# A minibinder against a type I restriction-modification specificity protein

The binder covered a largely hydrophobic stripe along a target helix, where leucine, isoleucine and aromatic side chains lay between lysines and acidic residues. The target was a type I restriction modification DNA specificity domain-containing protein from Mycoplasmatota, possibly a single domain of it.

Target sequence: MKKNQGFYTWIEGKVGDLFYLKRGKVILQNFIENNRGKFPVYSSQTENNGELGKINTYDFNGEFITWTTDGAHAGTIFYRNGKFSITDRCGIVEIKNLKLFDYFWTSKSLAMISKQYVNNSSANAKLMIHQLSDINFNFPCLKEQQKIGQLFYTLDKIVSLYERKINLFEKLENISCRICL

Starting binder, 70 residues in three helices: SLKEVMMRLLYKELRKKGLMNFLTTEQASERYSDAMDRLAKAVAAGDVKEINKIAEELAADMLKLYKESQ

This is the structural model for those sequences.
Amino acid sequence: MKKNQGFYTWIEGKVGDLFYLKRGKVILQNFIENNRGKFPVYSSQTENNGELGKINTYDFNGEFITWTTDGAHAGTIFYRNGKFSITDRCGIVEIKNLKLFDYFWTSKSLAMISKQYVNNSSANAKLMIHQLSDINFNFPCLKEQQKIGQLFYTLDKIVSLYERKINLFEKLENISCRICL
Amino acid sequence: SLKEVMMRLLYKELRKKGLMNFLTTEQASERYSDAMDRLAKAVAAGDVKEINKIAEELAADMLKLYKESQ
Repeated sequence: MKKNQGFYTWIEGKVGDLFYLKRGKVILQNFIENNRGKFPVYSSQTENNGELGKINTYDFNGEFITWTTDGAHAGTIFYRNGKFSITDRCGIVEIKNLKLFDYFWTSKSLAMISKQYVNNSSANAKLMIHQLSDINFNFPCLKEQQKIGQLFYTLDKIVSLYERKINLFEKLENISCRICL
Repeated sequence: SLKEVMMRLLYKELRKKGLMNFLTTEQASERYSDAMDRLAKAVAAGDVKEINKIAEELAADMLKLYKESQ
């Protein structure tokens, strides 16, 4: 009889064995300016959800994980779901077997550990493919990942709703102030 | 406990974003303890409607406190 014992047992594997890793391509600023559109281009910043700009094409469509490869915020992990492109200062983590891994949980789990492996020995902090590949990654069964993922998703939703309410309140307060002047 | 972990993670993220600097960890934990219990149960049950309802209630209450802190 199969029980939920694997539910509580965490397995260890190498990130490079569990996931496909690749870096983006060179996307120059003049290309972005000449090809403006609605699809985000992600790079190595963390402001504006990592978005460098928007173009009229996309290289990726669907669920992915991205990481920033260099800069002050190297090793930052994002969950992505949509149409987008990435620069060569950003990388993709793609799940090989969707029966084993949930994208959202995997992004949150990687985010907890990735910064420890960032190489800060130079002026430019880096987390390159070979460094990410060598990370020992611990994971439970898919159902447990989904339960934990729902928890993280719920917490993110609360933060987002509150942030949006604050922004709206401050916007309306500012309009009110202008009317009074 | 699950509610304590959830509250700790939520508070850490809100503080990081500068969205809850007007409360201590202890004040936030005390105020939202019951809501975190309800949320933990809704998450465990997969009750998306209840999750969404509680999330909206929490965000609205946080805004109320934010306004009072100004």

Binder helix 1 lay against target Leu151, Phe152, Leu155 and Val159, and the following loop met target Tyr162. Helix 2 touched target Leu151 and Thr154, while helix 3 followed the target from Gln150 to Glu170.

Every structure and binding outcome here came from computation, not experiment. Each step was compared with the parent, the best design up to that point. Residues belong to the binder unless attributed to the target.

## Positions 9 and 66, at opposite ends of the stripe

Step 1. Upon Leu9Tyr, the complex was predicted to form more readily. Leu9, in helix 1, had rested against target Phe152 and Leu155. Tyrosine kept both contacts and added hydrogen bonds to target Lys108 and Asp156, suggesting that a large ring suited this border between hydrophobic and charged surface. The edit was carried forward.

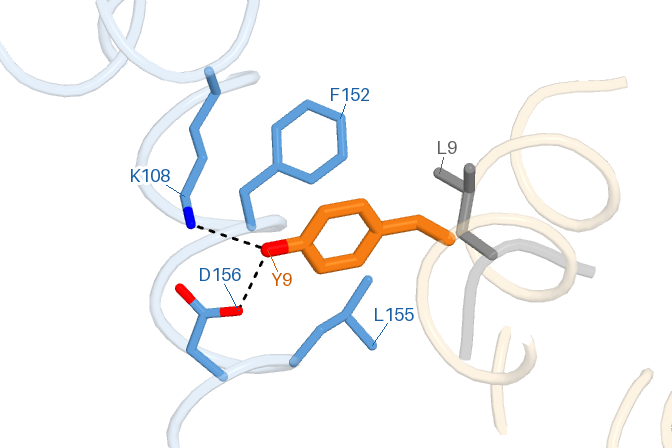
Leu9Tyr beside target Lys108, Phe152, Leu155 and Asp156, with the old side chain gray, the new one orange and target residues blue. Here and below, any dashes link polar atoms that lie close in one sampled model; some don't hold up in repeat predictions, and the text doesn't count them.

Step 2. The binder with Leu2Gln and Tyr66Ile was predicted to underperform the parent by a wide margin, and could not be placed reliably. In the parent, Leu2 touched target Leu151, while Tyr66 covered target Ile166 and Phe169 and hydrogen-bonded to target Glu170. Losing either set of contacts could have been responsible.

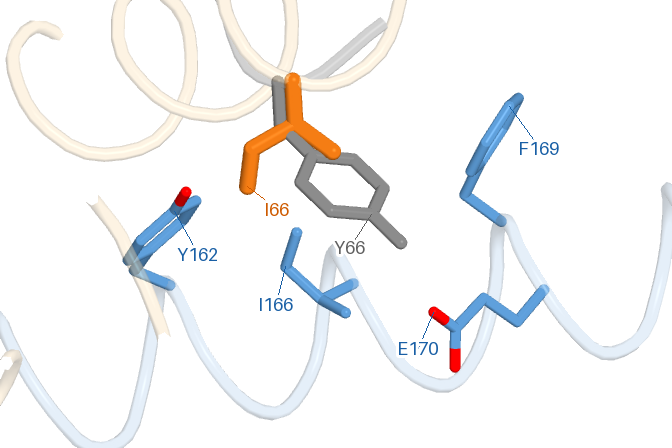
Tyr66Ile laid onto the parent's pose, with target Tyr162, Ile166, Phe169 and Glu170.

Step 3. Tyr9Trp and Tyr66Arg were evaluated together and gave a looser predicted binder. Trp9 kept tyrosine's neighbours but not its hydrogen bonds. Arg66 still reached target Ile166, but lost target Phe169 and formed no salt bridge with target Glu170, despite the complementary charge. The cost could not be divided between the edits.

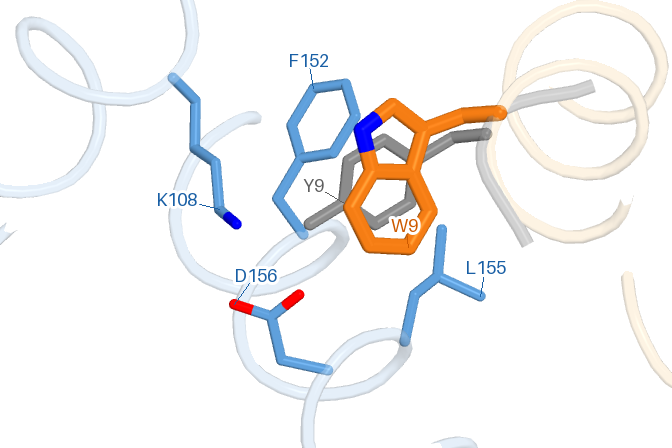
Tyr9Trp with target Lys108, Phe152, Leu155 and Asp156.

Step 4. Between the parent and the Tyr9Phe variant, neither was the better predicted binder. Phenylalanine gave up the hydrogen bonds to target Lys108 and Asp156, but lay against both residues and reached target Met112. The ring, more than the hydroxyl, therefore seemed to explain tyrosine's advantage over leucine. Tyr9 stayed.

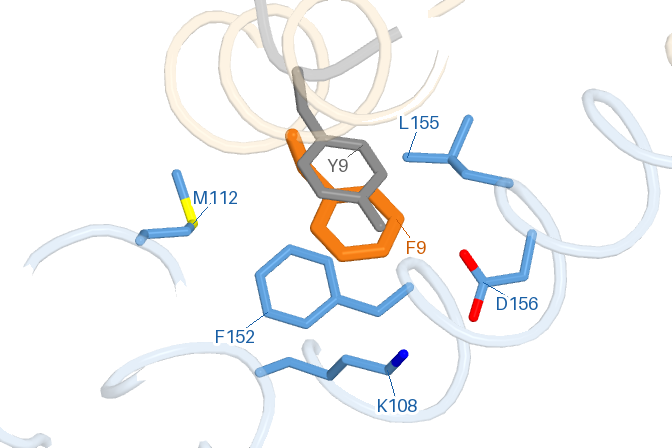
Tyr9Phe with target Lys108, Met112, Phe152, Leu155 and Asp156.

## Helix 3, its neighbours and the loop

Step 5. With Ile51Leu and Leu58Ile, both in helix 3, the modelled interaction benefited. Ile51 had only grazed target Thr154, whereas Leu51 settled against target Gln150. Position 58 stayed on target Ile158, now joined by Met62, and Tyr66 reached target Tyr162. Altered branching may have seated the helix better, though neither edit was tested alone. Both were carried forward.

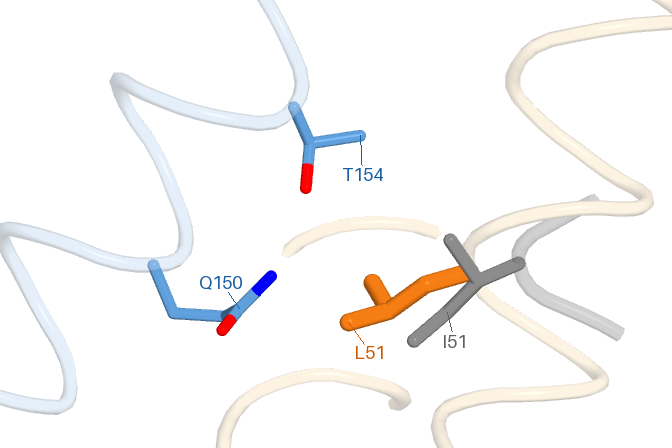
Ile51Leu with target Gln150 and Thr154.

Step 6. After Leu2Asp and Ala59Asp, the binder was expected to bind far more loosely, and no dependable complex emerged. Leu2 had met target Leu151, and Ala59 had nestled among target Leu161, Tyr162 and Lys165. Burying a carboxylate at either site would probably be costly, even with a lysine near position 59.

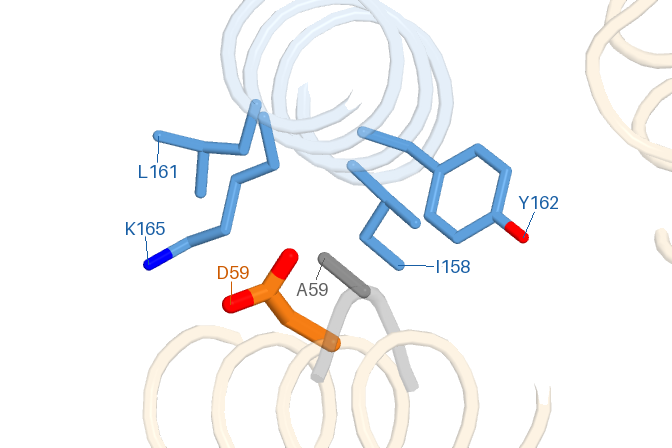
Ala59Asp with target Ile158, Leu161, Tyr162 and Lys165.

Step 7. Upon Ala40Arg and Glu56Lys, the complex was predicted to form far less readily, and its geometry was uncertain. Glu56 had made a salt bridge with target Lys165, so lysine plausibly turned attraction into repulsion. Arg40 also brought bulk and charge to a helix 2 site near target Leu151, and may have contributed.

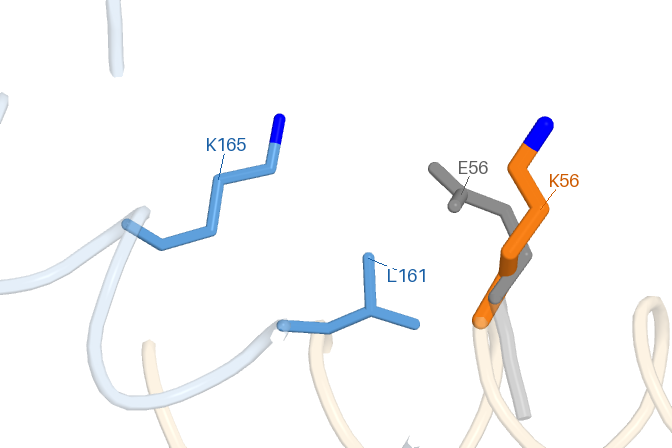
Glu56Lys with target Leu161 and Lys165.

Step 8. The binder with Leu19Phe matched the parent in predicted binding. The larger loop residue added contact with target Ile166 but lost the backbone hydrogen bond to target Tyr162, which also parted from binder Leu14 and Tyr66. Gains and losses may have cancelled, and Leu19 stayed.

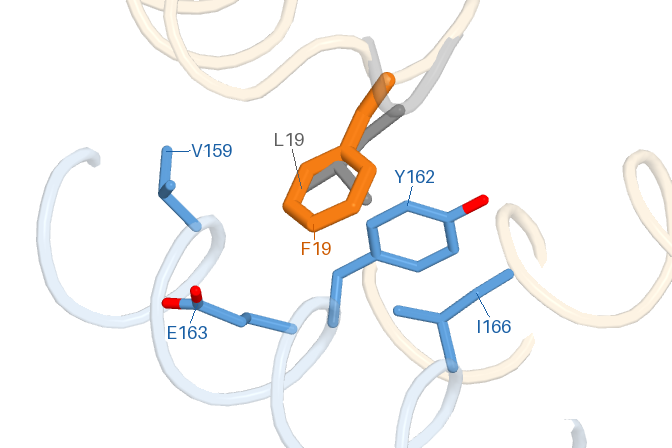
Leu19Phe with target Val159, Tyr162, Glu163 and Ile166.

Step 9. The edits under evaluation were Met36Arg and Ala59Met, and the result was a far looser predicted binder with no trustworthy placement. Met36, in helix 2, had touched target Leu155, a poor partner for a charge. Methionine may also have overfilled the space that Ala59 occupied against the target helix.

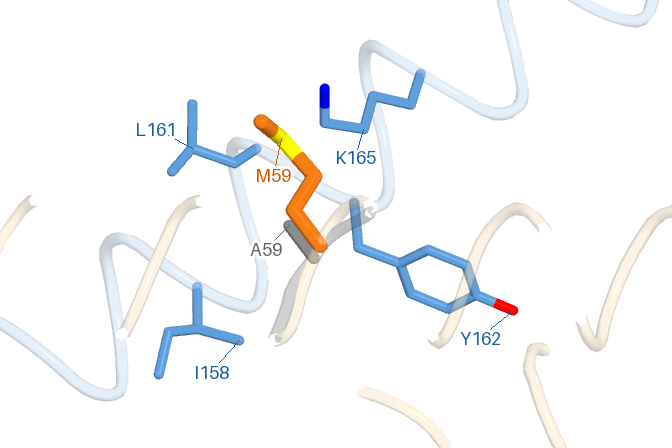
Ala59Met laid onto the parent's pose, with target Ile158, Leu161, Tyr162 and Lys165.

## The rim at target Gln150 and Thr154

Step 10. Of the parent and the Leu51Asn variant, neither was computed to bind better. Asparagine traded contact with target Gln150 for a hydrogen bond to target Thr154. This polar rim apparently accepted either kind of interaction, and Leu51 was retained.

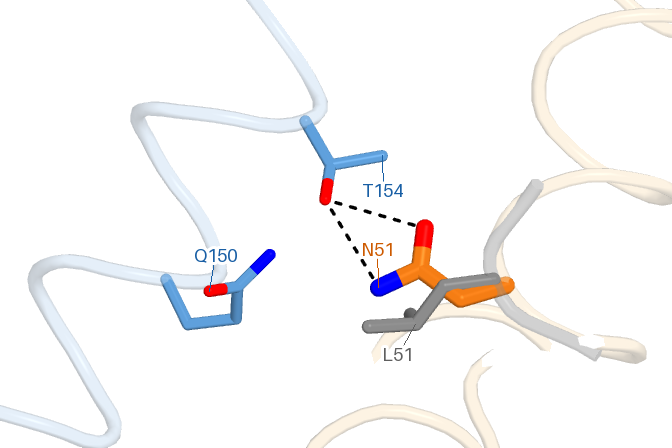
Leu51Asn with target Gln150 and Thr154.

Step 11. With Leu51Phe, the predicted interaction suffered. The ring only skimmed target Gln150 and Thr154, supplying neither leucine's packing nor asparagine's hydrogen bond. Changes elsewhere were the same as with asparagine, which pointed to a poor local fit for the bulky ring.

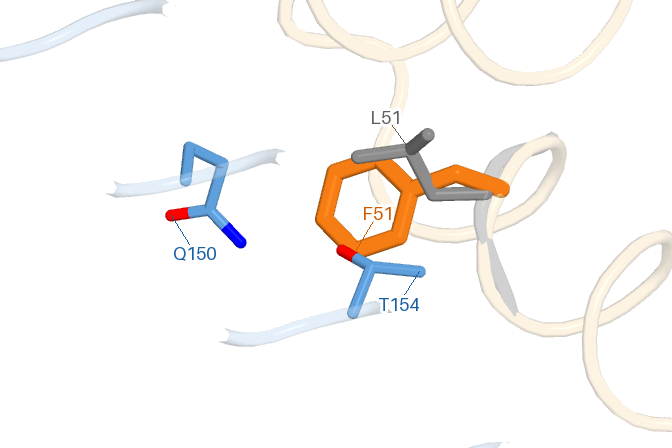
Leu51Phe with target Gln150 and Thr154.

## The stretch from target Tyr162 to Glu170

Step 12. After Glu56Asp and Ala60Val, the binder was expected to bind as before. The shorter acid preserved the salt bridge with target Lys165, and Val60 made fuller contact with that lysine than alanine had. Charge seemed to matter more than length at position 56, although valine could have masked a loss. Neither edit was kept.

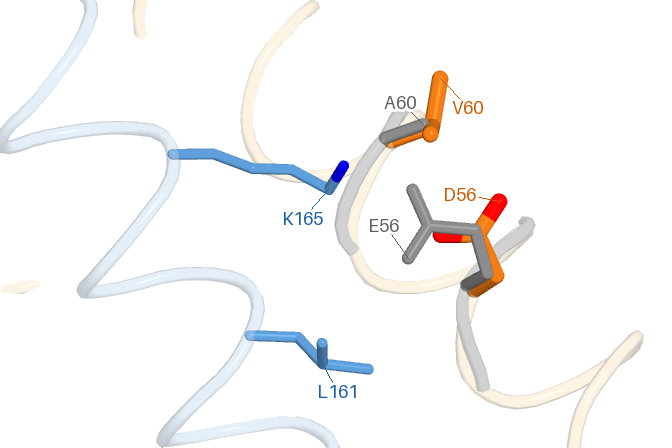
Glu56Asp and Ala60Val with target Leu161 and Lys165.

Step 13. Upon Leu19Val and Tyr66Glu, the modelled complex formed less readily. Val19 lost the backbone hydrogen bond to target Tyr162 and the contact with target Glu163. Glu66 hydrogen-bonded to target Tyr162 but left target Phe169 and Glu170. Since Leu19Phe had shed the same backbone bond without penalty, the missing ring at position 66 was a plausible, unproven cause.

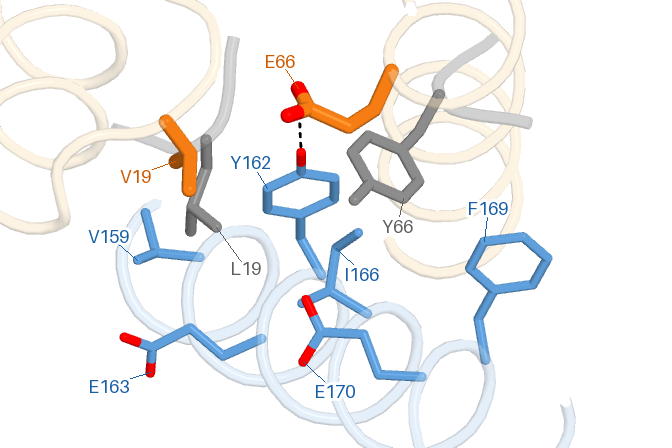
Tyr66Glu and Leu19Val with target Val159, Tyr162, Glu163, Ile166, Phe169 and Glu170.

## The patch around target Leu151

Step 14. The binder with Met6Ser was predicted to perform about as well as the parent. Serine stayed against target Leu155 but no longer reached target Leu151. Binder Leu39 now met target Leu151 and Thr154, perhaps compensating for the smaller side chain. Met6 remained.

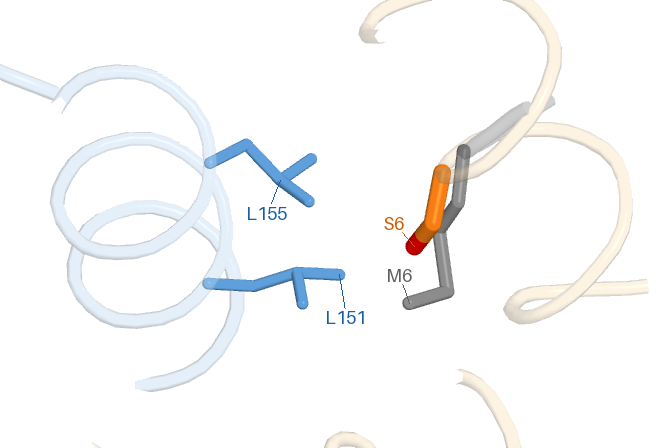
Met6Ser with target Leu151 and Leu155.

Step 15. Ala40Val and Val43Gly, both in helix 2, were evaluated together and gave a tighter predicted binder. Local contacts did not explain this: Val40 barely reached target Leu151, and Gly43 gave up most of valine's contact with target Lys147, Gln150 and Leu151. In helix 1, however, Val5 gained target Met112 and Met6 gained target Phe152, so the binder may have settled a little differently. Both edits were carried forward.

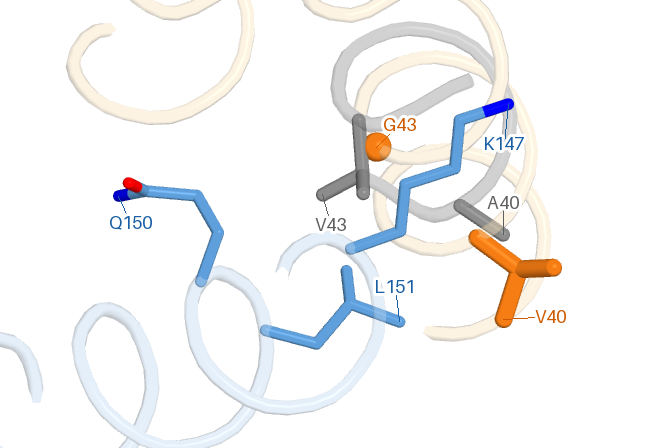
Val43Gly and Ala40Val with target Lys147, Gln150 and Leu151.

## The two flanks of the stripe

Step 16. Of the parent and the Glu56Leu variant, the better predicted binder was the parent, by far. The salt bridge with target Lys165 disappeared, and the binder shifted, with Leu56 lying against target Ile158. Alongside the lysine and aspartate variants, this single edit suggested that an acid here helped hold helix 3 in register.

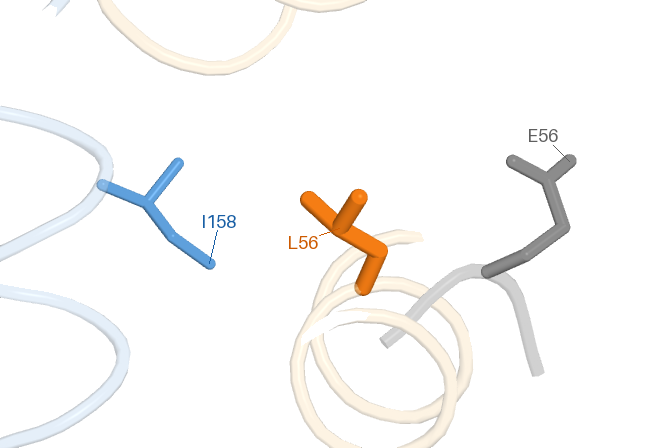
Glu56Leu with target Ile158, the parent laid onto the variant's pose.

Step 17. With Met6Asn and Tyr9Trp, the computed interaction suffered greatly, leaving no reliable arrangement to inspect. Both parent residues had covered target Phe152 and Leu155. In earlier parents, serine at position 6 had been tolerated and a Trp9 variant had still docked, so disturbing both positions at once may have been the problem.

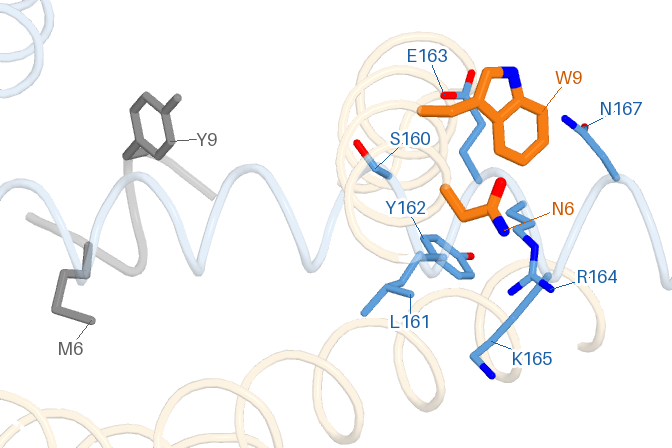
Tyr9Trp and Met6Asn laid onto the parent's pose, with target Ser160 through Lys165 and Asn167.

Step 18. After Leu19Gln and Ala44Gln, predicted binding was about as before. Gln19 stayed against target Tyr162 without the backbone hydrogen bond, and Gln44, in helix 2, only brushed target Glu144 and Lys147. Both sites seemed able to accept a polar side chain, but neither edit was kept.

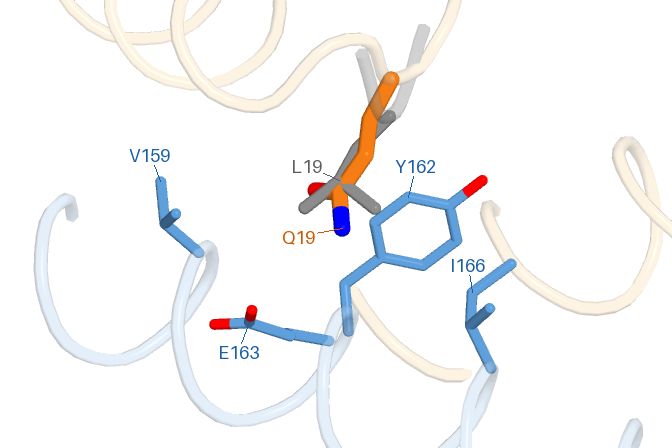
Leu19Gln with target Val159, Tyr162, Glu163 and Ile166.

## The interface as a whole

The best design came from step 15. It carried Leu9Tyr, Ala40Val, Val43Gly, Ile51Leu and Leu58Ile, had a confidently modelled interface, and was predicted to bind far better than the start.

Final sequence: SLKEVMMRYLYKELRKKGLMNFLTTEQASERYSDAMDRLVKAGAAGDVKELNKIAEEIAADMLKLYKESQ

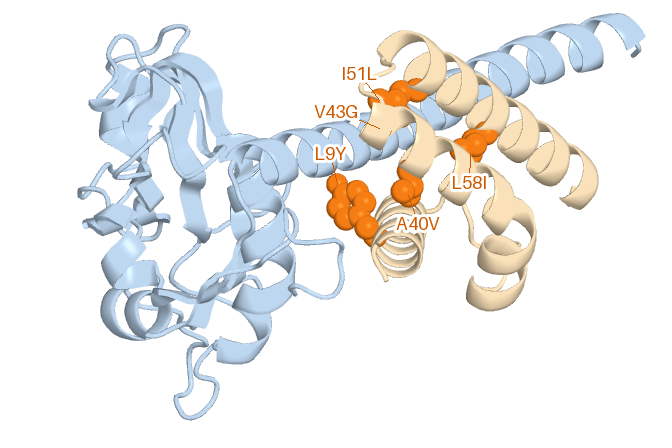
The final complex, with the target pale blue, the binder pale orange and side chains that differ from the start as orange spheres.

The predictions favored an aromatic ring at each end of the stripe: tyrosine or phenylalanine at position 9, over target Phe152 and Leu155, and tyrosine at 66, over target Ile166 and Phe169. Between them, they favored an acid at 56 facing target Lys165 and a small Ala59, with Ile58, Met62 and Leu63 providing hydrophobic cover. The evidence for positions 59 and 66 came only from paired edits.

At the edges, the predictions favored Val40 together with Gly43, and leucine or asparagine over phenylalanine at 51, while positions 6 and 19 allowed some variation. They weighed most directly against removing the acid at 56. On paired evidence, they also weighed against replacing Tyr66, enlarging Ala59, using tryptophan at 9, and placing charges against target Leu151 or Leu155.